Designing an antibody Fv against a HicB-like antitoxin

The binder covers a mixed surface on a HicB-like antitoxin domain-containing protein from Eubacteriales: exposed strands, an acidic turn, and a helix bearing both charged and hydrophobic side chains.

Target sequence: MHKYEFPVLIERDEDGVYIGTVPSLRGCHSQTKTVPTLLKRIKEAILLCLEVEKEVPHLKFVGLQEVEVTAK

Starting Fv: VH: QVQLVQSGAEVKKPGSSVKVSCKASGYILRYYAMHWVRQAPGQGLEWIGYIYPKAGALEYNQKFKDKATITADESTNTAYMELSSLRSEDTAVYYCARIRVPKTYWGQGTLVTVSS VL: DIQMTQSPSTLSASVGDRVTITCSASSSISDLHWYQQKPGKAPKLLIYTIDELASGVPARFSGSGSGTEFTLTISSLQPDDFATYYCHQYNVRGSTFGQGTKVEVK

Here is the predicted structure of the unmutated complex.
Amino acid sequence: MHKYEFPVLIERDEDGVYIGTVPSLRGCHSQTKTVPTLLKRIKEAILLCLEVEKEVPHLKFVGLQEVEVTAK
Amino acid sequence: QVQLVQSGAEVKKPGSSVKVSCKASGYILRYYAMHWVRQAPGQGLEWIGYIYPKAGALEYNQKFKDKATITADESTNTAYMELSSLRSEDTAVYYCARIRVPKTYWGQGTLVTVSS
Amino acid sequence: DIQMTQSPSTLSASVGDRVTITCSASSSISDLHWYQQKPGKAPKLLIYTIDELASGVPARFSGSGSGTEFTLTISSLQPDDFATYYCHQYNVRGSTFGQGTKVEVK
Repeated sequence: MHKYEFPVLIERDEDGVYIGTVPSLRGCHSQTKTVPTLLKRIKEAILLCLEVEKEVPHLKFVGLQEVEVTAK
Repeated sequence: QVQLVQSGAEVKKPGSSVKVSCKASGYILRYYAMHWVRQAPGQGLEWIGYIYPKAGALEYNQKFKDKATITADESTNTAYMELSSLRSEDTAVYYCARIRVPKTYWGQGTLVTVSS
Repeated sequence: DIQMTQSPSTLSASVGDRVTITCSASSSISDLHWYQQKPGKAPKLLIYTIDELASGVPARFSGSGSGTEFTLTISSLQPDDFATYYCHQYNVRGSTFGQGTKVEVK
């Protein structure tokens, strides 16, 4: 038995849906009406993705930062 | 505002292949899963697979994993599905769809007819 | 992976009838959707997440269920409701539609 911690990027779209993606696991995502439900469902998605994943990245999560830019 | 416009009907011979396009407008394809679903004449809906570029997801119904190839071109905001080794039982209407609730959008469907 | 079985496959009904369609999953699921489809048209989302009505869907439609058993109910059938109905589930590994239930004029 191995314990994992995965960073989850949580975003909200124009319909108010919360979207979770797990950058370190290819294809791992979920979407729900609320954040608490999202965390439950993303755990289920993580477990499904780990069933087929041969390798988990050795990268250590440090943070996620929003950077503002203005473009033409 | 969101629209999915598919390529036109195709008539194909057995053993050949076909590539169906699905151009998305009104949103950026990368940020939503795109599903492919077929419906043979008089039959129910059959899920083929989905691609979701943001999450890096590409999944197939096991029945279709050796039949269908799903891709997306983010620069043209277009999803594709290629069917290989066509057989008469592949005759169906093929839909692309953005089916993430609470709103869904479906392409108009592409009839692929496989006959000798 | 998950099989979805609808019952009945075909249902004859009259305007005003209460119509009940069931969907059974081969294993427990927590999220299930219903679609309506009319001939020659793409499916239309009717109910999402077991019991939430999609935008523009009349209140006579309702959904319920949990675990492996789910129900779509039309409280008083209207002429616009003669169609085929599909249950649908989705997770990160894929998606499954039920085989469909055709509701037709008695």

HC and LC mark the binder's heavy and light chains, each numbered sequentially; residues without a chain label belong to the target. However plausible they seem, all structures and binding effects here are computed, not measured. Each variant is built on and compared with the template, the best design so far.

1. The swaps are HC Tyr32 to His and HC Tyr52 to Phe. The first tyrosine grazes Asp13 and Glu14, and the second rests on His29. The pair is predicted to strengthen binding and enters the template. HC His32 packs against Asp13 and hydrogen-bonds to Glu14, while HC Phe52 keeps the His29 contact. HC Arg98 and HC Arg100 add salt bridges to the acidic turn, suggesting better charge pairing.

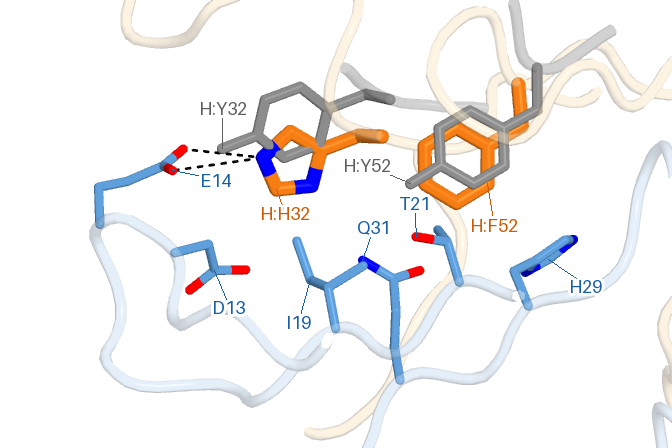
HC Tyr32 to His and HC Tyr52 to Phe near Asp13, Glu14 and His29, with old side chains gray, new ones orange and target residues blue. These views use one predicted model apiece and draw its polar contacts as dashes; the description keeps to bonds found in a majority of the models.

2. HC Tyr27, which brushes Glu14, goes to Asp, and HC Leu58, without lasting target contact, goes to Val. This is a poorer predicted binder. Neither new residue engages the target, so contacts explain little, though the acidic turn may repel an added carboxylate.

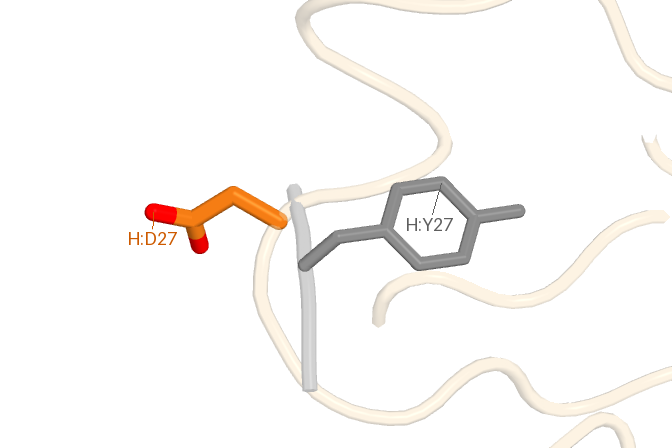
HC Tyr27 to Asp, with the old binder overlaid on the new pose.

3. HC Leu58 to Asn, off the interface, accompanies HC Arg100 to Ile. The arginine pairs with Asp13 and Asp15 and lies against Val17 and Gln31. The swaps are predicted to weaken binding. HC Ile100 retains only Gln31, and HC Asn58 makes no steady contact, so the lost salt bridges are the likely cost.

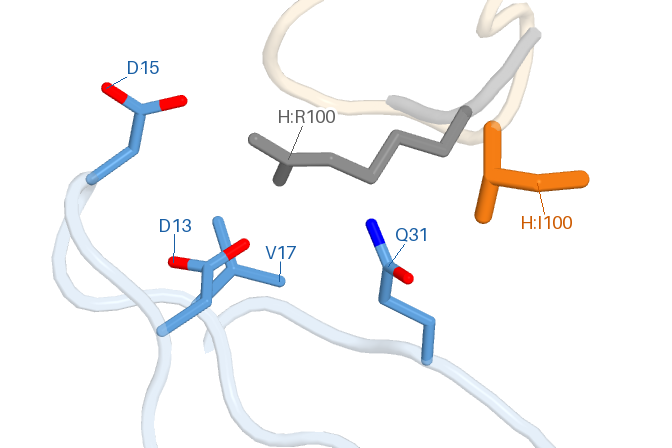
HC Arg100 to Ile beside Asp13, Asp15, Val17 and Gln31.

4. HC Tyr27, at the edge of Glu14, becomes Met, and LC Val92, nestled among His29, Ala45 and Leu48, becomes Asp. The combination is predicted to be damaging. HC Met27 has no stable partner, and LC Asp92 trades the valine's packing for contact and a hydrogen bond with target Ser30. A charge probably suits this largely nonpolar patch poorly.

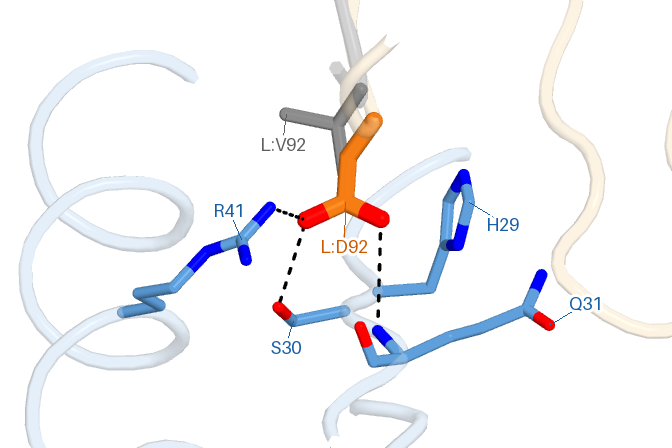
LC Val92 to Asp near target His29 and Ser30, with the old binder overlaid on the new pose.

5. HC Thr104 to Ile alters a residue without steady contacts, while LC Asp31 to Glu lengthens the salt-bridge partner of Arg41. Together they are predicted to stabilize the complex, and both are carried forward. LC Glu31 keeps the bridge and HC Ile104 stays off the target. Packing gained by HC Lys103 on Asp15 and LC Val92 on Cys49 may help, but the cause is unclear.

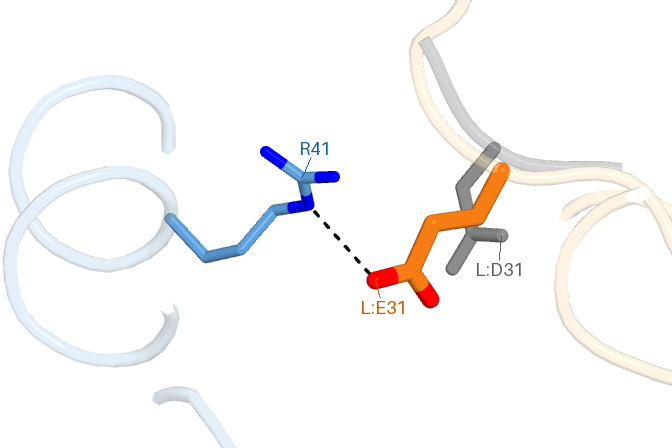
LC Asp31 to Glu beside Arg41.

6. Next come HC Gly56 to Val and HC Ala57 to Phe. The glycine skims Arg26 and Gly27, and the alanine sits against Gly27. The variant is a far poorer predicted binder. No reliable binding arrangement emerges; perhaps the added bulk prevents the two loops from approaching closely.

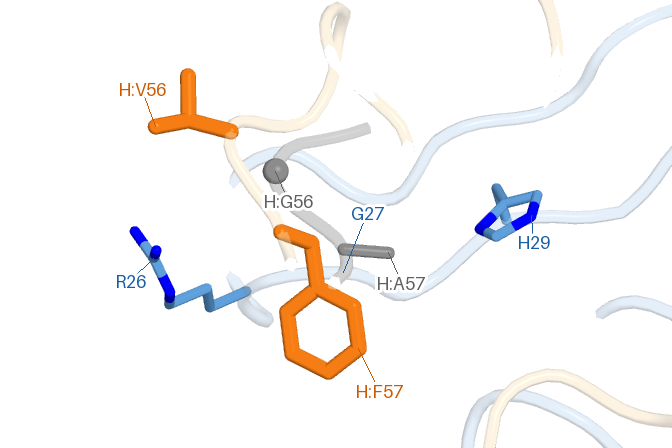
HC Gly56 to Val and HC Ala57 to Phe near Arg26, Gly27 and His29.

7. HC Phe52, lying over Ile19, His29 and Gln31, returns to Tyr, and HC Arg100, bridging Asp13 and Asp15, becomes Phe. Binding is predicted to weaken. HC Tyr52 hydrogen-bonds to Gln31 but leaves Ile19. HC Phe100 preserves packing with Val17 and Gln31, which apparently cannot replace the charge pairing.

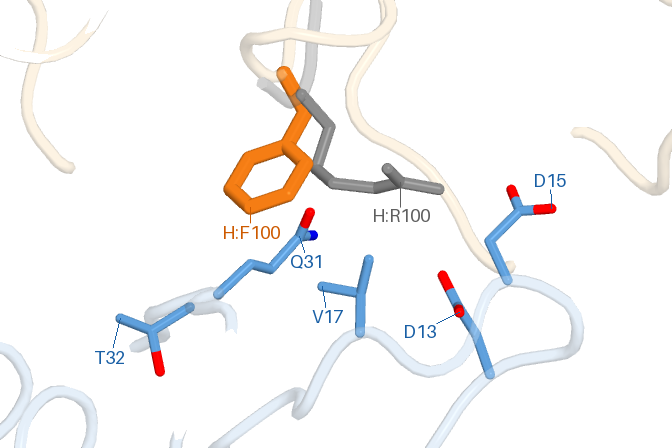
HC Arg100 to Phe among Asp13, Asp15, Val17 and Gln31.

8. HC Tyr50 to Phe and HC Phe52 to Ile change two rings that contact His29, the latter also reaching Ile19 and Gln31. This is predicted to be severely damaging. The complex cannot be modelled with confidence. A branched side chain may cover the strands less well than a flat ring, although the lost hydroxyl could also matter.

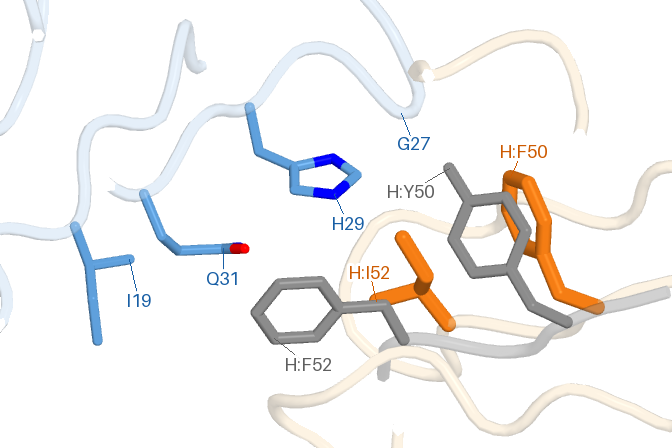
HC Tyr50 to Phe and HC Phe52 to Ile near Ile19, His29 and Gln31.

9. HC Ala57, against Gly27, goes to Val, and LC Glu52, paired with Lys33, goes to Lys. The swaps are predicted to destabilize the complex greatly. HC Val57 still meets Gly27, but the Lys33 bridge disappears, as do two bridges to the acidic turn. Charge repulsion and crowding are both plausible causes.

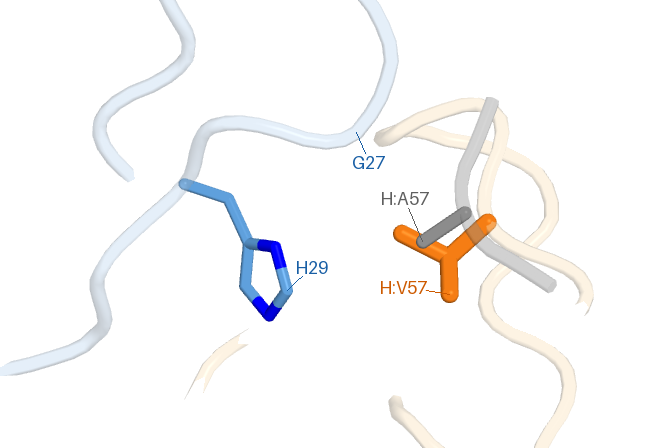
HC Ala57 to Val beside Gly27 and His29.

10. HC Phe52 to Ile replaces the ring over Ile19, His29 and Gln31, while LC Glu31 to Tyr replaces the partner of Arg41. Predicted binding is much weaker. With no trustworthy structure, new contacts are unknown, but the swap shared with variant 8 suggests that the ring matters.

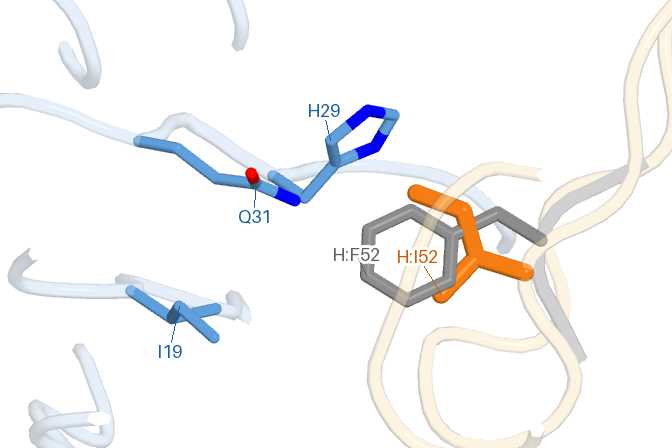
HC Phe52 to Ile near Ile19, His29 and Gln31.

11. HC Tyr31, lightly touching Gln31, becomes His, and HC Lys54, salt-bridged to Glu11, becomes Tyr. The result is a much poorer predicted binder. Yet HC His31 hydrogen-bonds to Glu14 and Gln31, and HC Tyr54 hydrogen-bonds to Glu11 while covering Ile19 and Thr21. These gains seemingly cannot repay the lost salt bridges to Glu11 and, from HC Arg98, to Glu14.

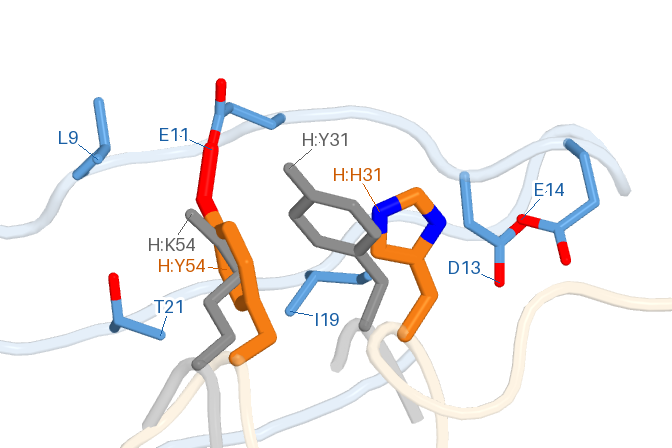
HC Lys54 to Tyr and HC Tyr31 to His near Glu11, Glu14, Ile19 and Thr21.

12. HC Ala57 to Val, facing Gly27, is combined with LC Ser30 to Thr, where the serine hydrogen-bonds to Glu44. The pair is predicted to weaken binding sharply. Both contacts survive, and only LC Val92's packing with Cys49 is lost, leaving the size of the effect unexplained. Branching may fit badly at either site.

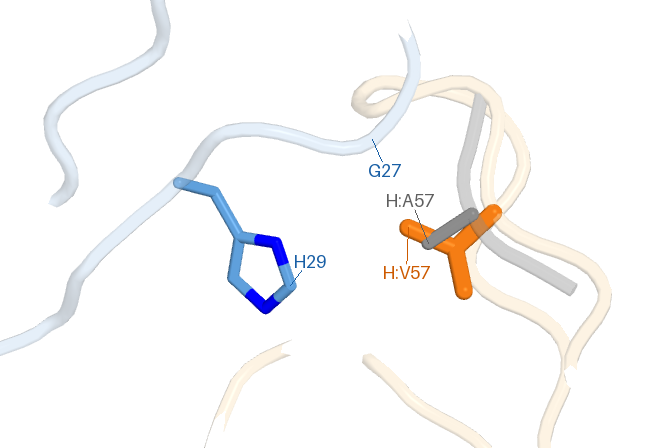
HC Ala57 to Val next to Gly27 and His29.

13. HC Gly56, just reaching Arg26 and Gly27, goes to Tyr, and LC Glu52, the partner of Lys33, goes to Trp. This is predicted to destabilize the complex. HC Tyr56 leans on Arg26, but LC Trp52 finds no lasting contact, so the missing salt bridge probably contributes.

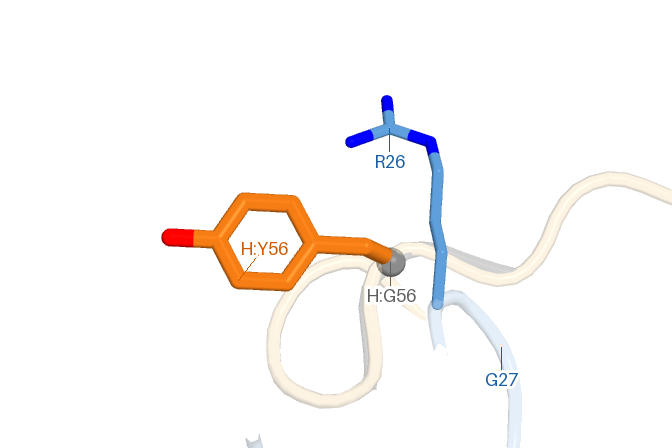
HC Gly56 to Tyr beside Arg26 and Gly27.

14. HC Arg100 to Val changes the partner of Asp13 and Asp15, and LC Ser30 to Arg changes that of Glu44. The swaps are predicted to be highly damaging. HC Val100 touches only Gln31, while LC Arg30 forms a salt bridge with Glu44. A new bridge on the helix seems no substitute for those at the turn.

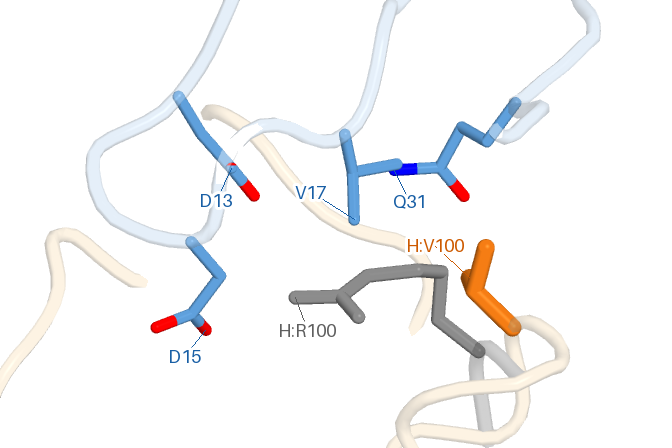
HC Arg100 to Val beside Asp13, Asp15, Val17 and Gln31.

15. HC Pro102, in faint contact with Val17, becomes Met, and LC Ile29, with no steady partner, becomes Val. The pair is predicted to be advantageous and joins the template. HC Met102 lies against Val17 and Lys33, while LC Val29 stays clear of the target. The flexible, nonpolar methionine probably covers surface that proline could not reach.

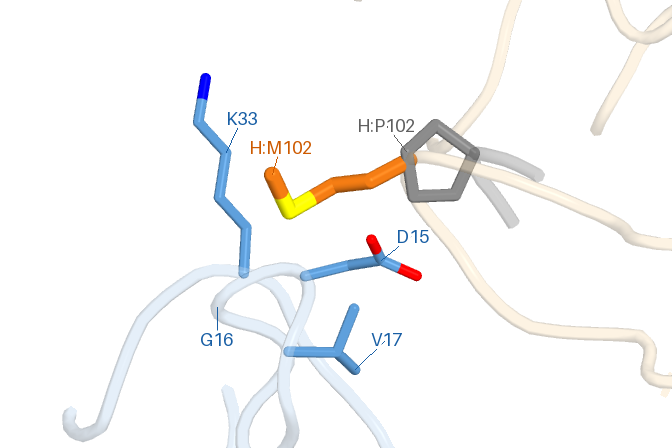
HC Pro102 to Met near Val17 and Lys33.

16. HC Tyr31, grazing Ile19, and LC Ser30, touching Arg41 and hydrogen-bonded to Glu44, both go to Trp. The complex is predicted to be far less stable. HC Trp31 still only grazes Ile19. LC Trp30 rests against Lys40 and Arg41 but loses the Glu44 bond, so a small polar residue may suit this site better.

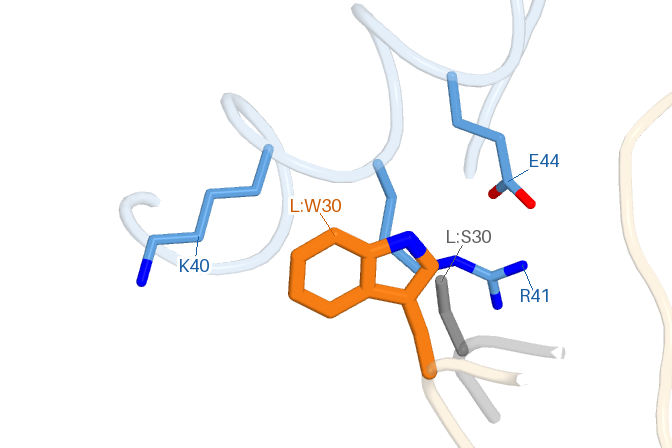
LC Ser30 to Trp beside Lys40, Arg41 and Glu44.

17. HC Gly56 to Leu and HC Lys103 to Ser alter marginal contacts, the former with Arg26 and Gly27, the latter with Asp15. This variant is a poorer predicted binder. HC Leu56 packs against Arg26, HC Ser103 leaves the target, and HC Arg98 loses its Asp13 bridge. Reduced positive charge or lost glycine flexibility could be responsible.

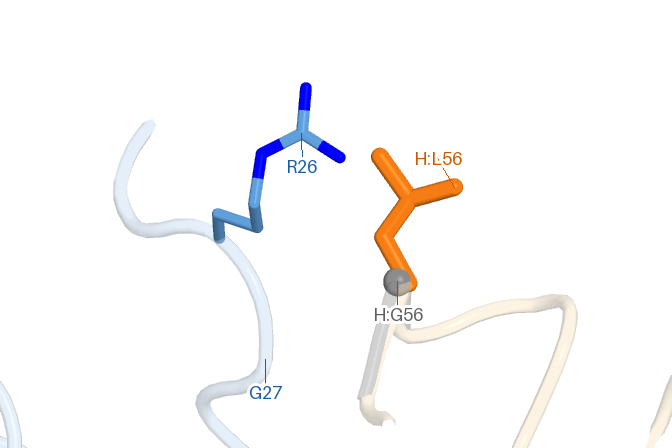
HC Gly56 to Leu beside Arg26 and Gly27.

18. LC Val29, off the interface, returns to Ile, and LC Glu31, bridged to Arg41, returns to Asp. The reversals are predicted to be tolerated, with essentially no change, and the template stays as it is. LC Asp31 touches Arg41 without the bridge, and LC Ile29 makes no steady contact. This hints that the HC swaps mattered more in variants 5 and 15, though neither is tested alone.

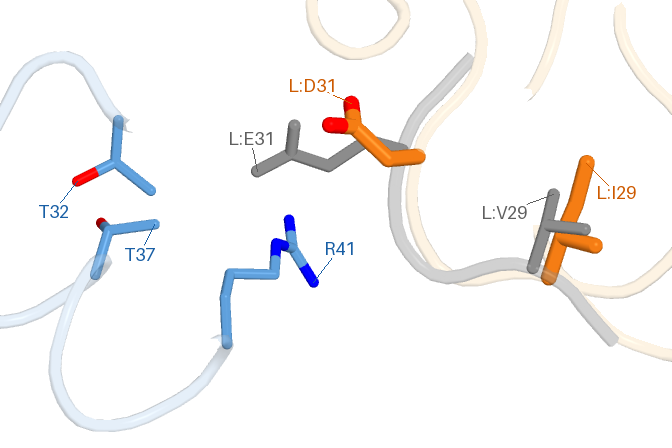
LC Glu31 to Asp and LC Val29 to Ile near Thr32, Thr37 and Arg41.

The best design is variant 15, a far better predicted binder than the start. It carries HC His32, HC Phe52, HC Met102, HC Ile104, LC Val29 and LC Glu31.

Final Fv: VH: QVQLVQSGAEVKKPGSSVKVSCKASGYILRYHAMHWVRQAPGQGLEWIGYIFPKAGALEYNQKFKDKATITADESTNTAYMELSSLRSEDTAVYYCARIRVMKIYWGQGTLVTVSS VL: DIQMTQSPSTLSASVGDRVTITCSASSSVSELHWYQQKPGKAPKLLIYTIDELASGVPARFSGSGSGTEFTLTISSLQPDDFATYYCHQYNVRGSTFGQGTKVEVK

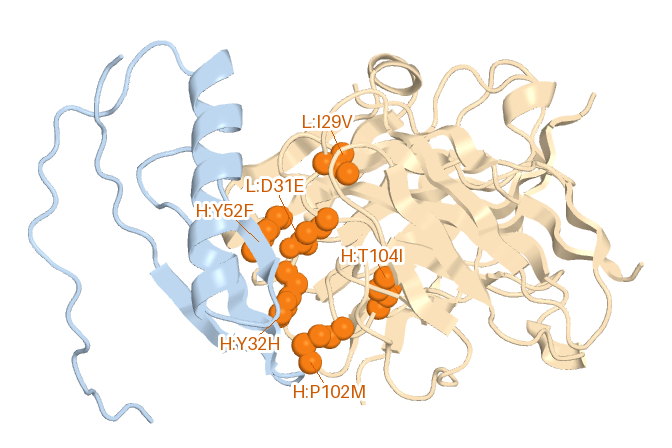
The whole final complex, with the target pale blue, the binder pale orange and side chains that differ from the start as orange spheres.

For this target, the predictions favor matched charges around closely fitted packing. Positive side chains suit the acidic stretch: HC Arg98 and HC Arg100 at Asp13 to Asp15, supported by HC His32, and HC Lys54 at Glu11. Acids suit the basic residues, with LC Glu52 facing Lys33 and either Glu or Asp at LC position 31 facing Arg41. The favored packing comes from the rings of HC Tyr50 and HC Phe52 at His29, flexible HC Met102 at Val17, and nonpolar LC Val92 against the helix.

The predictions also favor keeping HC Gly56, HC Ala57 and LC Ser30 small. Although paired swaps leave individual blame uncertain, they argue against adding bulk there, putting a charge at LC position 92, or trading salt bridges to the acidic stretch for packing and neutral hydrogen bonds.